Q: The target is a GrpB family protein from Aggregatilinea.

Target sequence: MNERLEDRQVAEEPIIVVDYDPAWPLHFERERAQIAAALGELARTIDHIGSTAVPGLRAKPVIDILIGVDRLNRVDEFAARLASLGYVHRPHDDDDVRLFFRKGTPRSHHLHIVVYGGVEHVRHVRFRDILRADPGTARDYAALKDALAARFREQREAYVDGKADFVTGVLARAENEDRHE

Starting minibinder: MFKDLFDSTYNNNKEGLKKMVKAYKEALEEGMTEEEFFELLQAMFKEYAGIPGVKEFFEKFLKLIKQ

Predicted structure:
Amino acid sequence: MNERLEDRQVAEEPIIVVDYDPAWPLHFERERAQIAAALGELARTIDHIGSTAVPGLRAKPVIDILIGVDRLNRVDEFAARLASLGYVHRPHDDDDVRLFFRKGTPRSHHLHIVVYGGVEHVRHVRFRDILRADPGTARDYAALKDALAARFREQREAYVDGKADFVTGVLARAENEDRHE
Amino acid sequence: MFKDLFDSTYNNNKEGLKKMVKAYKEALEEGMTEEEFFELLQAMFKEYAGIPGVKEFFEKFLKLIKQ
């Protein structure tokens, strides 16, 4: 899962979780406009995702942005166009399903570039929308993250796997509801 | 649901409104016009319009930046 890689990057900067900031969507909209100008037609969609995209949810003050493109095998072109905005590509083992860029010191933005309409694109958007529509699920997710952090402080892989299971379970239940309406 | 939306920011309206006013002033200092800022605010509002309390929050914010 894409969020697992973000957790592995955190060791270099302190993690500070803050209360929801109503300006986070505004910061996203400013950044969206600049990314759209830089990527042009390459960016078919640009969406606010992650915990800062869910009103009322405590989060790290890092804006996660999902970009849907036609092909991922254009890393050098994405990097070149995004460099003027301060983004740096962070290579990962899963670059064939999602490219990751980050900006800022301290970190202010993450870009997740995925294939438009692909599995990762749909999963990120759907999970965000579920959390936005269901405060109970959002609270469960926040509580799960706290519990996993307390239980697996020194076992990063178990922490990451536990979050992935929750996300997969939430998405599976939502798909069943759609089919049995 | 409404309580979760207001737990830290909207239940403490002054703090959330201060953050929005700060974001507005920073945008103008960085060269954004008020028209450009309003367009961003409209996009934000469209995204969140269905959440109770958001309209009232925006109305309070607009009053503050007119002062």

A: All structures and binding outcomes here are predictions, untested by experiment.

Q: Trial 1 is V54A. The binder's Val54, in helix 4, has no steady contact with the target. What happens?

A: The variant is expected to be a much stronger binder and becomes the baseline. Ala54 makes no steady contact either, but the binder's Phe6 now meets target Pro135, and its Thr9 meets Pro55 and Gly56. Its Met1 leaves Pro135, and its Tyr48 loses a hydrogen bond to the Ala53 backbone. The effect looks indirect, perhaps a resettling of helix 1.

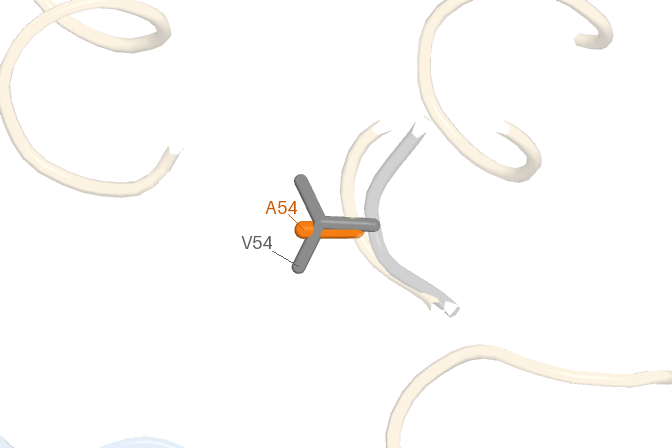
V54A, with no target residue near enough to draw; close-ups show old side chains gray, new ones orange and target residues blue. The close-ups each come from a single predicted structure, whose polar contacts are dashed; the discussion ignores those that don't recur across predictions.

Q: Trial 2 is K19R+M44N. Lys19 in helix 2 touches target Asp21, and Met44 in helix 3 rests on Pro25 and Leu26. How does it fare?

A: A much weaker binder is expected, with no reliable placement on the target. Polar asparagine may suit that nonpolar patch poorly, though neither change is tested alone.

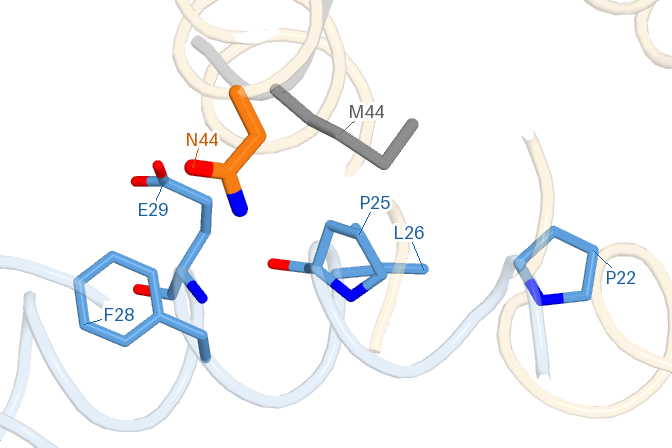
M44N laid onto the earlier pose, near target Pro25 and Leu26.

Q: What about N13H+F37I+Y48H? The binder's Asn13 grazes target Pro22, and Phe37 contacts Leu26. Tyr48 lies against Pro25, Pro55 and Arg132, hydrogen-bonding to the last.

A: This is expected to be a far weaker binder, and its position is uncertain. Shrinking two aromatic side chains could leave Leu26 and the prolines less well covered.

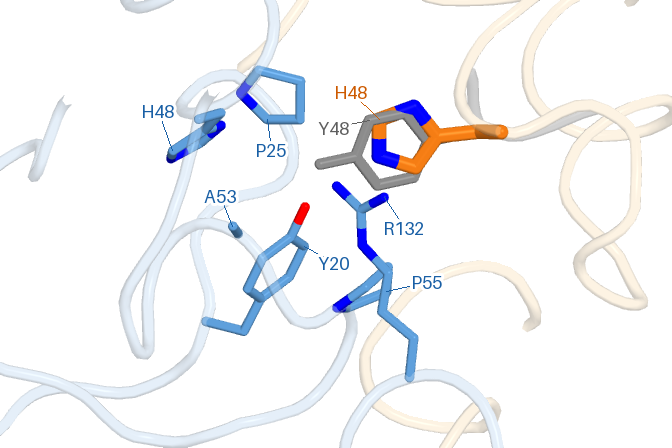
Y48H beside target Pro25, Pro55 and Arg132.

Q: Trial 4 is A23R+E30D+A43V. The binder's Ala23 brushes target Ala23, Leu26 and His27, its Glu30 forms a salt bridge with Arg30, and its Ala43 touches Glu29. The result?

A: Expect a much weaker binder, with no dependable docking. Aspartate may be too short for the salt bridge, or the larger replacements for alanine may crowd the interface.

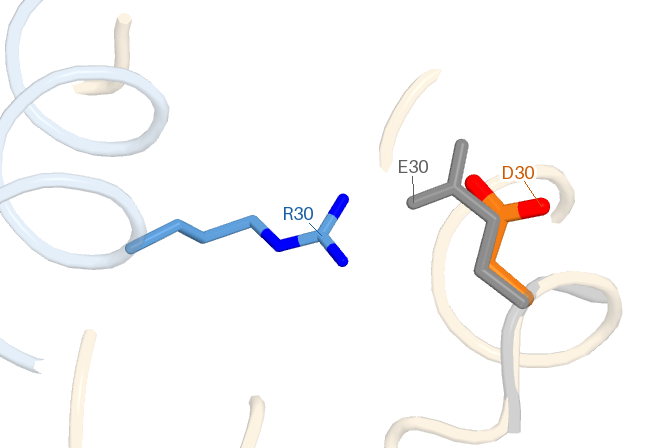
E30D laid onto the earlier pose, with target Arg30.

Q: And F6W+M44F+E47Q? Phe6 contacts target Pro55 and Pro135, Met44 covers Pro25 and Leu26, and Glu47 forms salt bridges with Arg128 and Arg132.

A: The prediction is a far weaker binder without a settled pose. Glutamine cannot form those salt bridges, and the bulkier rings may not fit, but their shares are unknown.

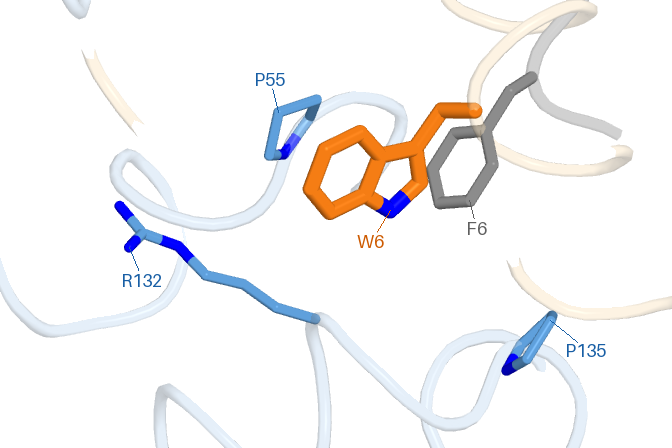
F6W near target Pro55, Arg132 and Pro135.

Q: Trial 6 is G16S+F37K+L40F. Gly16 skims target Pro22, Phe37 sits on Leu26, and Leu40 lies against Glu29 and Arg30. What follows?

A: It is expected to be a much weaker binder, and no convincing complex emerges. Lysine puts a charge beside nonpolar Leu26, which is one plausible cost among the three changes.

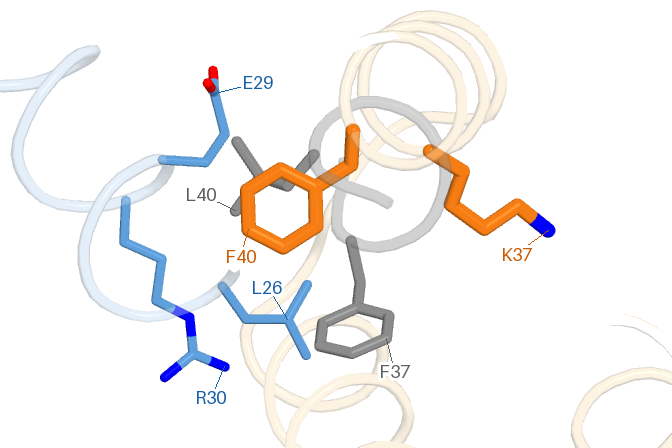
L40F and F37K by target Leu26, Glu29 and Arg30.

Q: Next is L5I+Y48F+I51Y. Leu5 touches target Pro135, Tyr48 contacts Pro25, Pro55 and Arg132 with a hydrogen bond to the arginine, and Ile51, in a loop, rests on Pro55. How does it compare?

A: A stronger binder is expected, and all three changes enter the baseline. Ile5 now meets target Gly56 and Leu57. Phe48 keeps the packing without the hydrogen bond, while Tyr51 stays on Pro55 and hydrogen-bonds to the Arg132 backbone. That new bond may help offset some costs: the binder's Tyr10 leaves Pro55, and its Glu47 loses Arg128 and sits near the like-charged target Glu29.

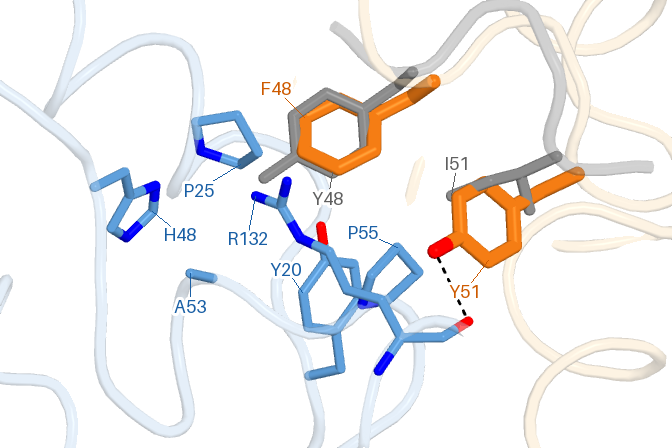
Y48F and I51Y around target Pro25, Pro55 and Arg132.

Q: Trial 8 is M32R alone. Met32, in a binder loop, lies against target Arg30. What does that do?

A: It gives what is expected to be a far weaker binder, with no trustworthy pose. The likely cause is placing one positive charge against another, where methionine offered neutral packing.

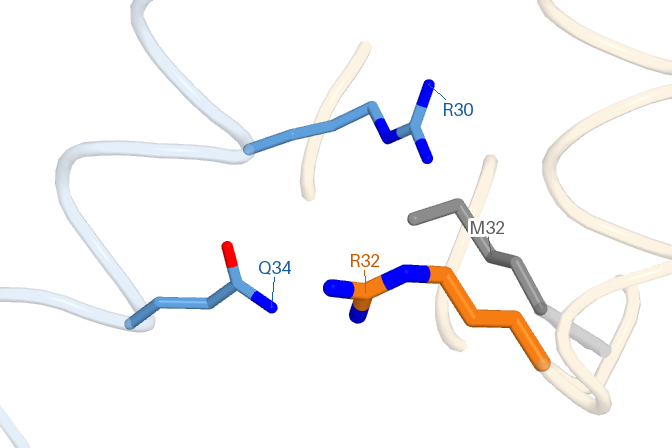
M32R near target Arg30 and Gln34.

Q: What about Y51I? Tyr51 contacts target Pro55 and hydrogen-bonds to the Arg132 backbone.

A: The variant is expected to be a much weaker binder. Ile51 still touches Pro55 but cannot make the hydrogen bond. The binder's Tyr10 returns to Pro55 and its Glu47 no longer sits close to Glu29, yet neither compensates. This single reversal shows that Tyr51 matters in this baseline, probably through its reach and hydroxyl.

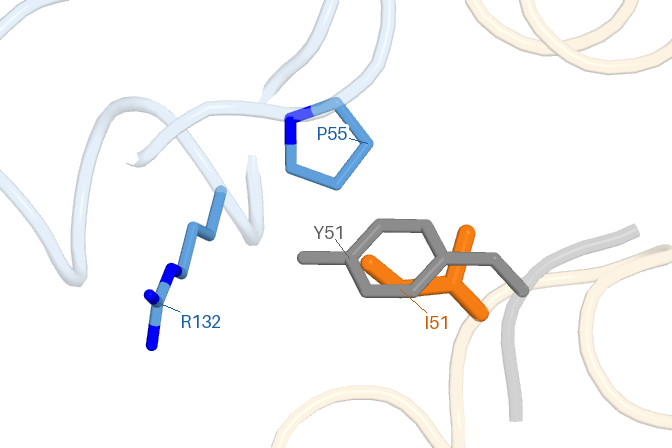
Y51I with target Pro55 and Arg132.

Q: Trial 10 is F6Y+K19E+M44R. Phe6 now lies against target Arg132, Asp134 and Pro135, Lys19 against Asp21, and Met44 against Pro25 and Leu26. The outcome?

A: A far weaker binder is predicted, its placement unresolved. Glu19 could repel Asp21, and Arg44 brings charge to a nonpolar patch, so the added hydroxyl at position 6 cannot be judged separately.

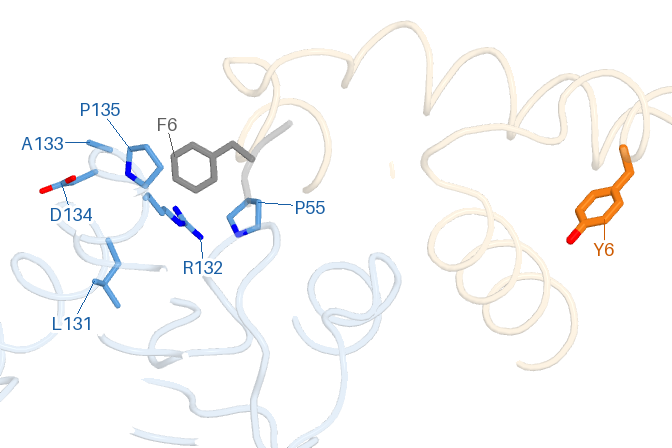
F6Y laid onto the earlier pose, near target Arg132, Asp134 and Pro135.

Q: And F6L+E30D? Phe6 contacts target Arg132, Asp134 and Pro135, while Glu30 pairs with Arg30.

A: This pair is expected to make a much weaker binder, with no reliable docking. Both side chains get smaller, so either could fall short of its partners.

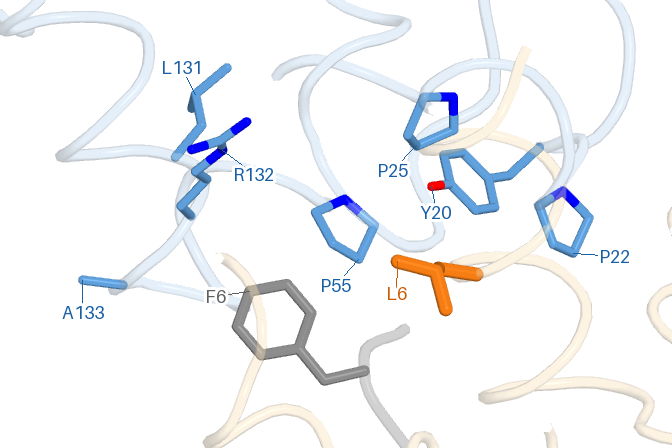
F6L laid onto the earlier pose, near target Pro55, Leu131 and Arg132.

Q: Trial 12 is F6L+A23P. Phe6 has those same partners, and the binder's Ala23 lightly touches target Ala23, Leu26 and His27. What is predicted?

A: A far weaker binder, lacking a clear pose. Proline may disrupt helix 2. Leucine at position 6 recurs, but again with another change that could be responsible.

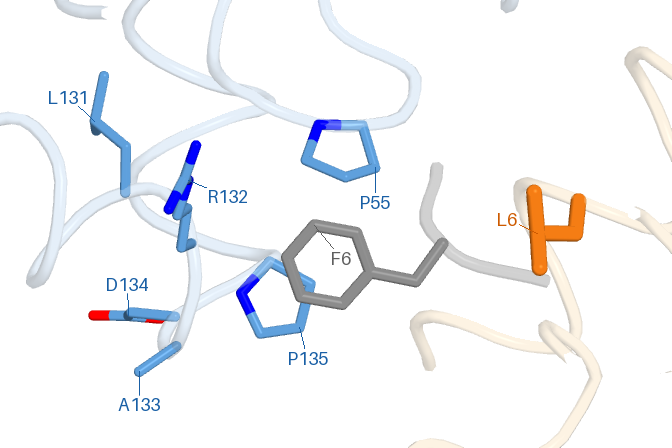
F6L laid onto the earlier pose, by target Arg132, Asp134 and Pro135.

Q: How about A27K+F57Y? Ala27 in helix 2 just reaches target Arg30, and Phe57 in helix 4 rests on Pro22.

A: Here a much weaker binder is expected, and the model cannot place it with confidence. Lysine may repel Arg30, or tyrosine may bury a hydroxyl without a partner.

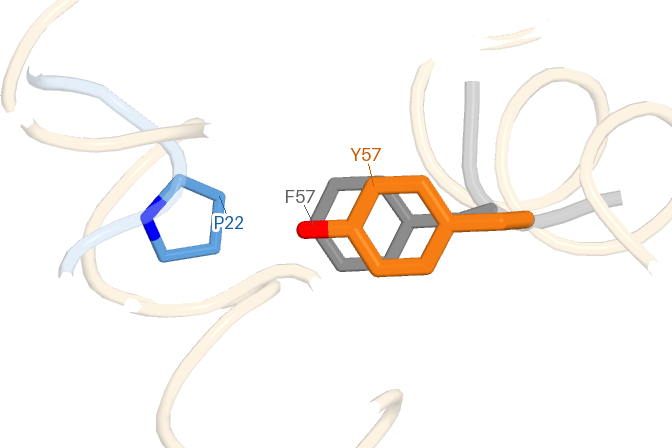
F57Y laid onto the earlier pose, with target Pro22.

Q: Trial 14 is L40Y+M44R+E47D, all in helix 3. Leu40 contacts target Leu26, Glu29 and Arg30, Met44 covers Pro25 and Leu26, and Glu47 pairs with Arg132 near Glu29. How does it do?

A: It is expected to be a far weaker binder, with no stable placement. Every replacement of Met44 so far, whether polar, charged or aromatic, has accompanied a loss. A flexible nonpolar chain may fit best, though other changes always came along.

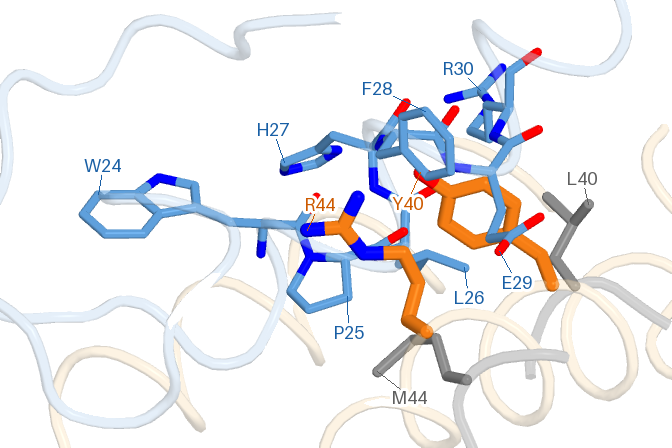
M44R and L40Y laid onto the earlier pose, near target Pro25, Leu26, Glu29 and Arg30.

Q: What of T9I+Y51E? Thr9 touches target Tyr20, Pro55 and Gly56 and hydrogen-bonds to the Gly56 backbone. Tyr51 touches Pro55 and bonds to the Arg132 backbone.

A: Expect a much weaker binder whose pose is in doubt. Both changes remove a hydroxyl, probably costing two hydrogen bonds to the target's backbone.

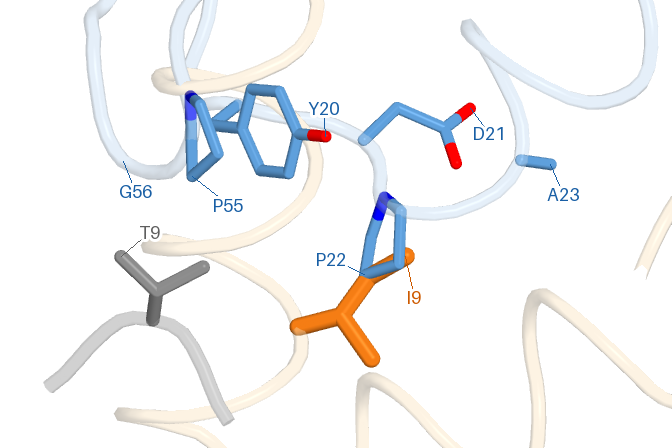
T9I laid onto the earlier pose, by target Tyr20, Pro55 and Gly56.

Q: Trial 16 is A27M+L41A. Ala27 grazes target Arg30, and Leu41 in helix 3 grazes Leu26. What happens?

A: The variant is expected to be a stronger binder and becomes the baseline. Met27 lies against target Leu26, His27 and Arg30, while Ala41 still only brushes Leu26. Methionine plausibly fills spare room without the charge that lysine brought, though its effect is not separated from that of L41A.

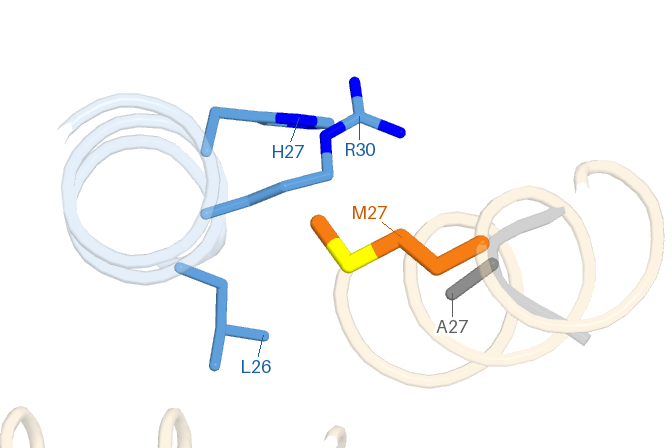
A27M with target Leu26, His27 and Arg30.

Q: Which design is best overall?

A: The one carrying L5I+A27M+L41A+Y48F+I51Y+V54A. It has a confidently modelled interface and is expected to be a much stronger binder than the start.

Final sequence: MFKDIFDSTYNNNKEGLKKMVKAYKEMLEEGMTEEEFFELAQAMFKEFAGYPGAKEFFEKFLKLIKQ

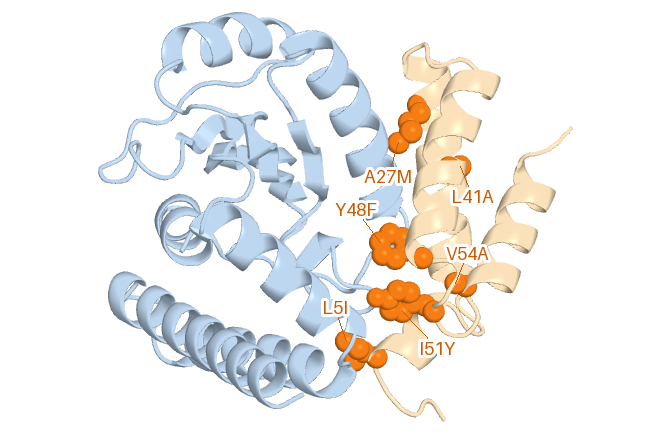
The whole final complex, target pale blue and binder pale orange, with side chains that differ from the start as orange spheres.

Q: What does this target want from a binder?

A: The predictions favor nonpolar cover for the target's prolines and Leu26. On the binder, that means Phe6 against Pro135, Met20 and Phe57 against Pro22, Phe48 against Pro25 and Pro55, and Met27, Phe37 and Met44 around Leu26.

They also favor hydroxyls at the binder's Thr9 and Tyr51, reaching the backbones of target Gly56 and Arg132, and glutamates at positions 30 and 47, pairing with Arg30 and Arg132. Away from the interface, position 54 does better with alanine than valine.

The clearest things to avoid are arginine at binder position 32, beside target Arg30, and giving up Tyr51. Charges on the nonpolar patch, shortened glutamates and bulkier rings at positions 6, 40 and 44 also look unfavorable, but that evidence comes only from combined changes.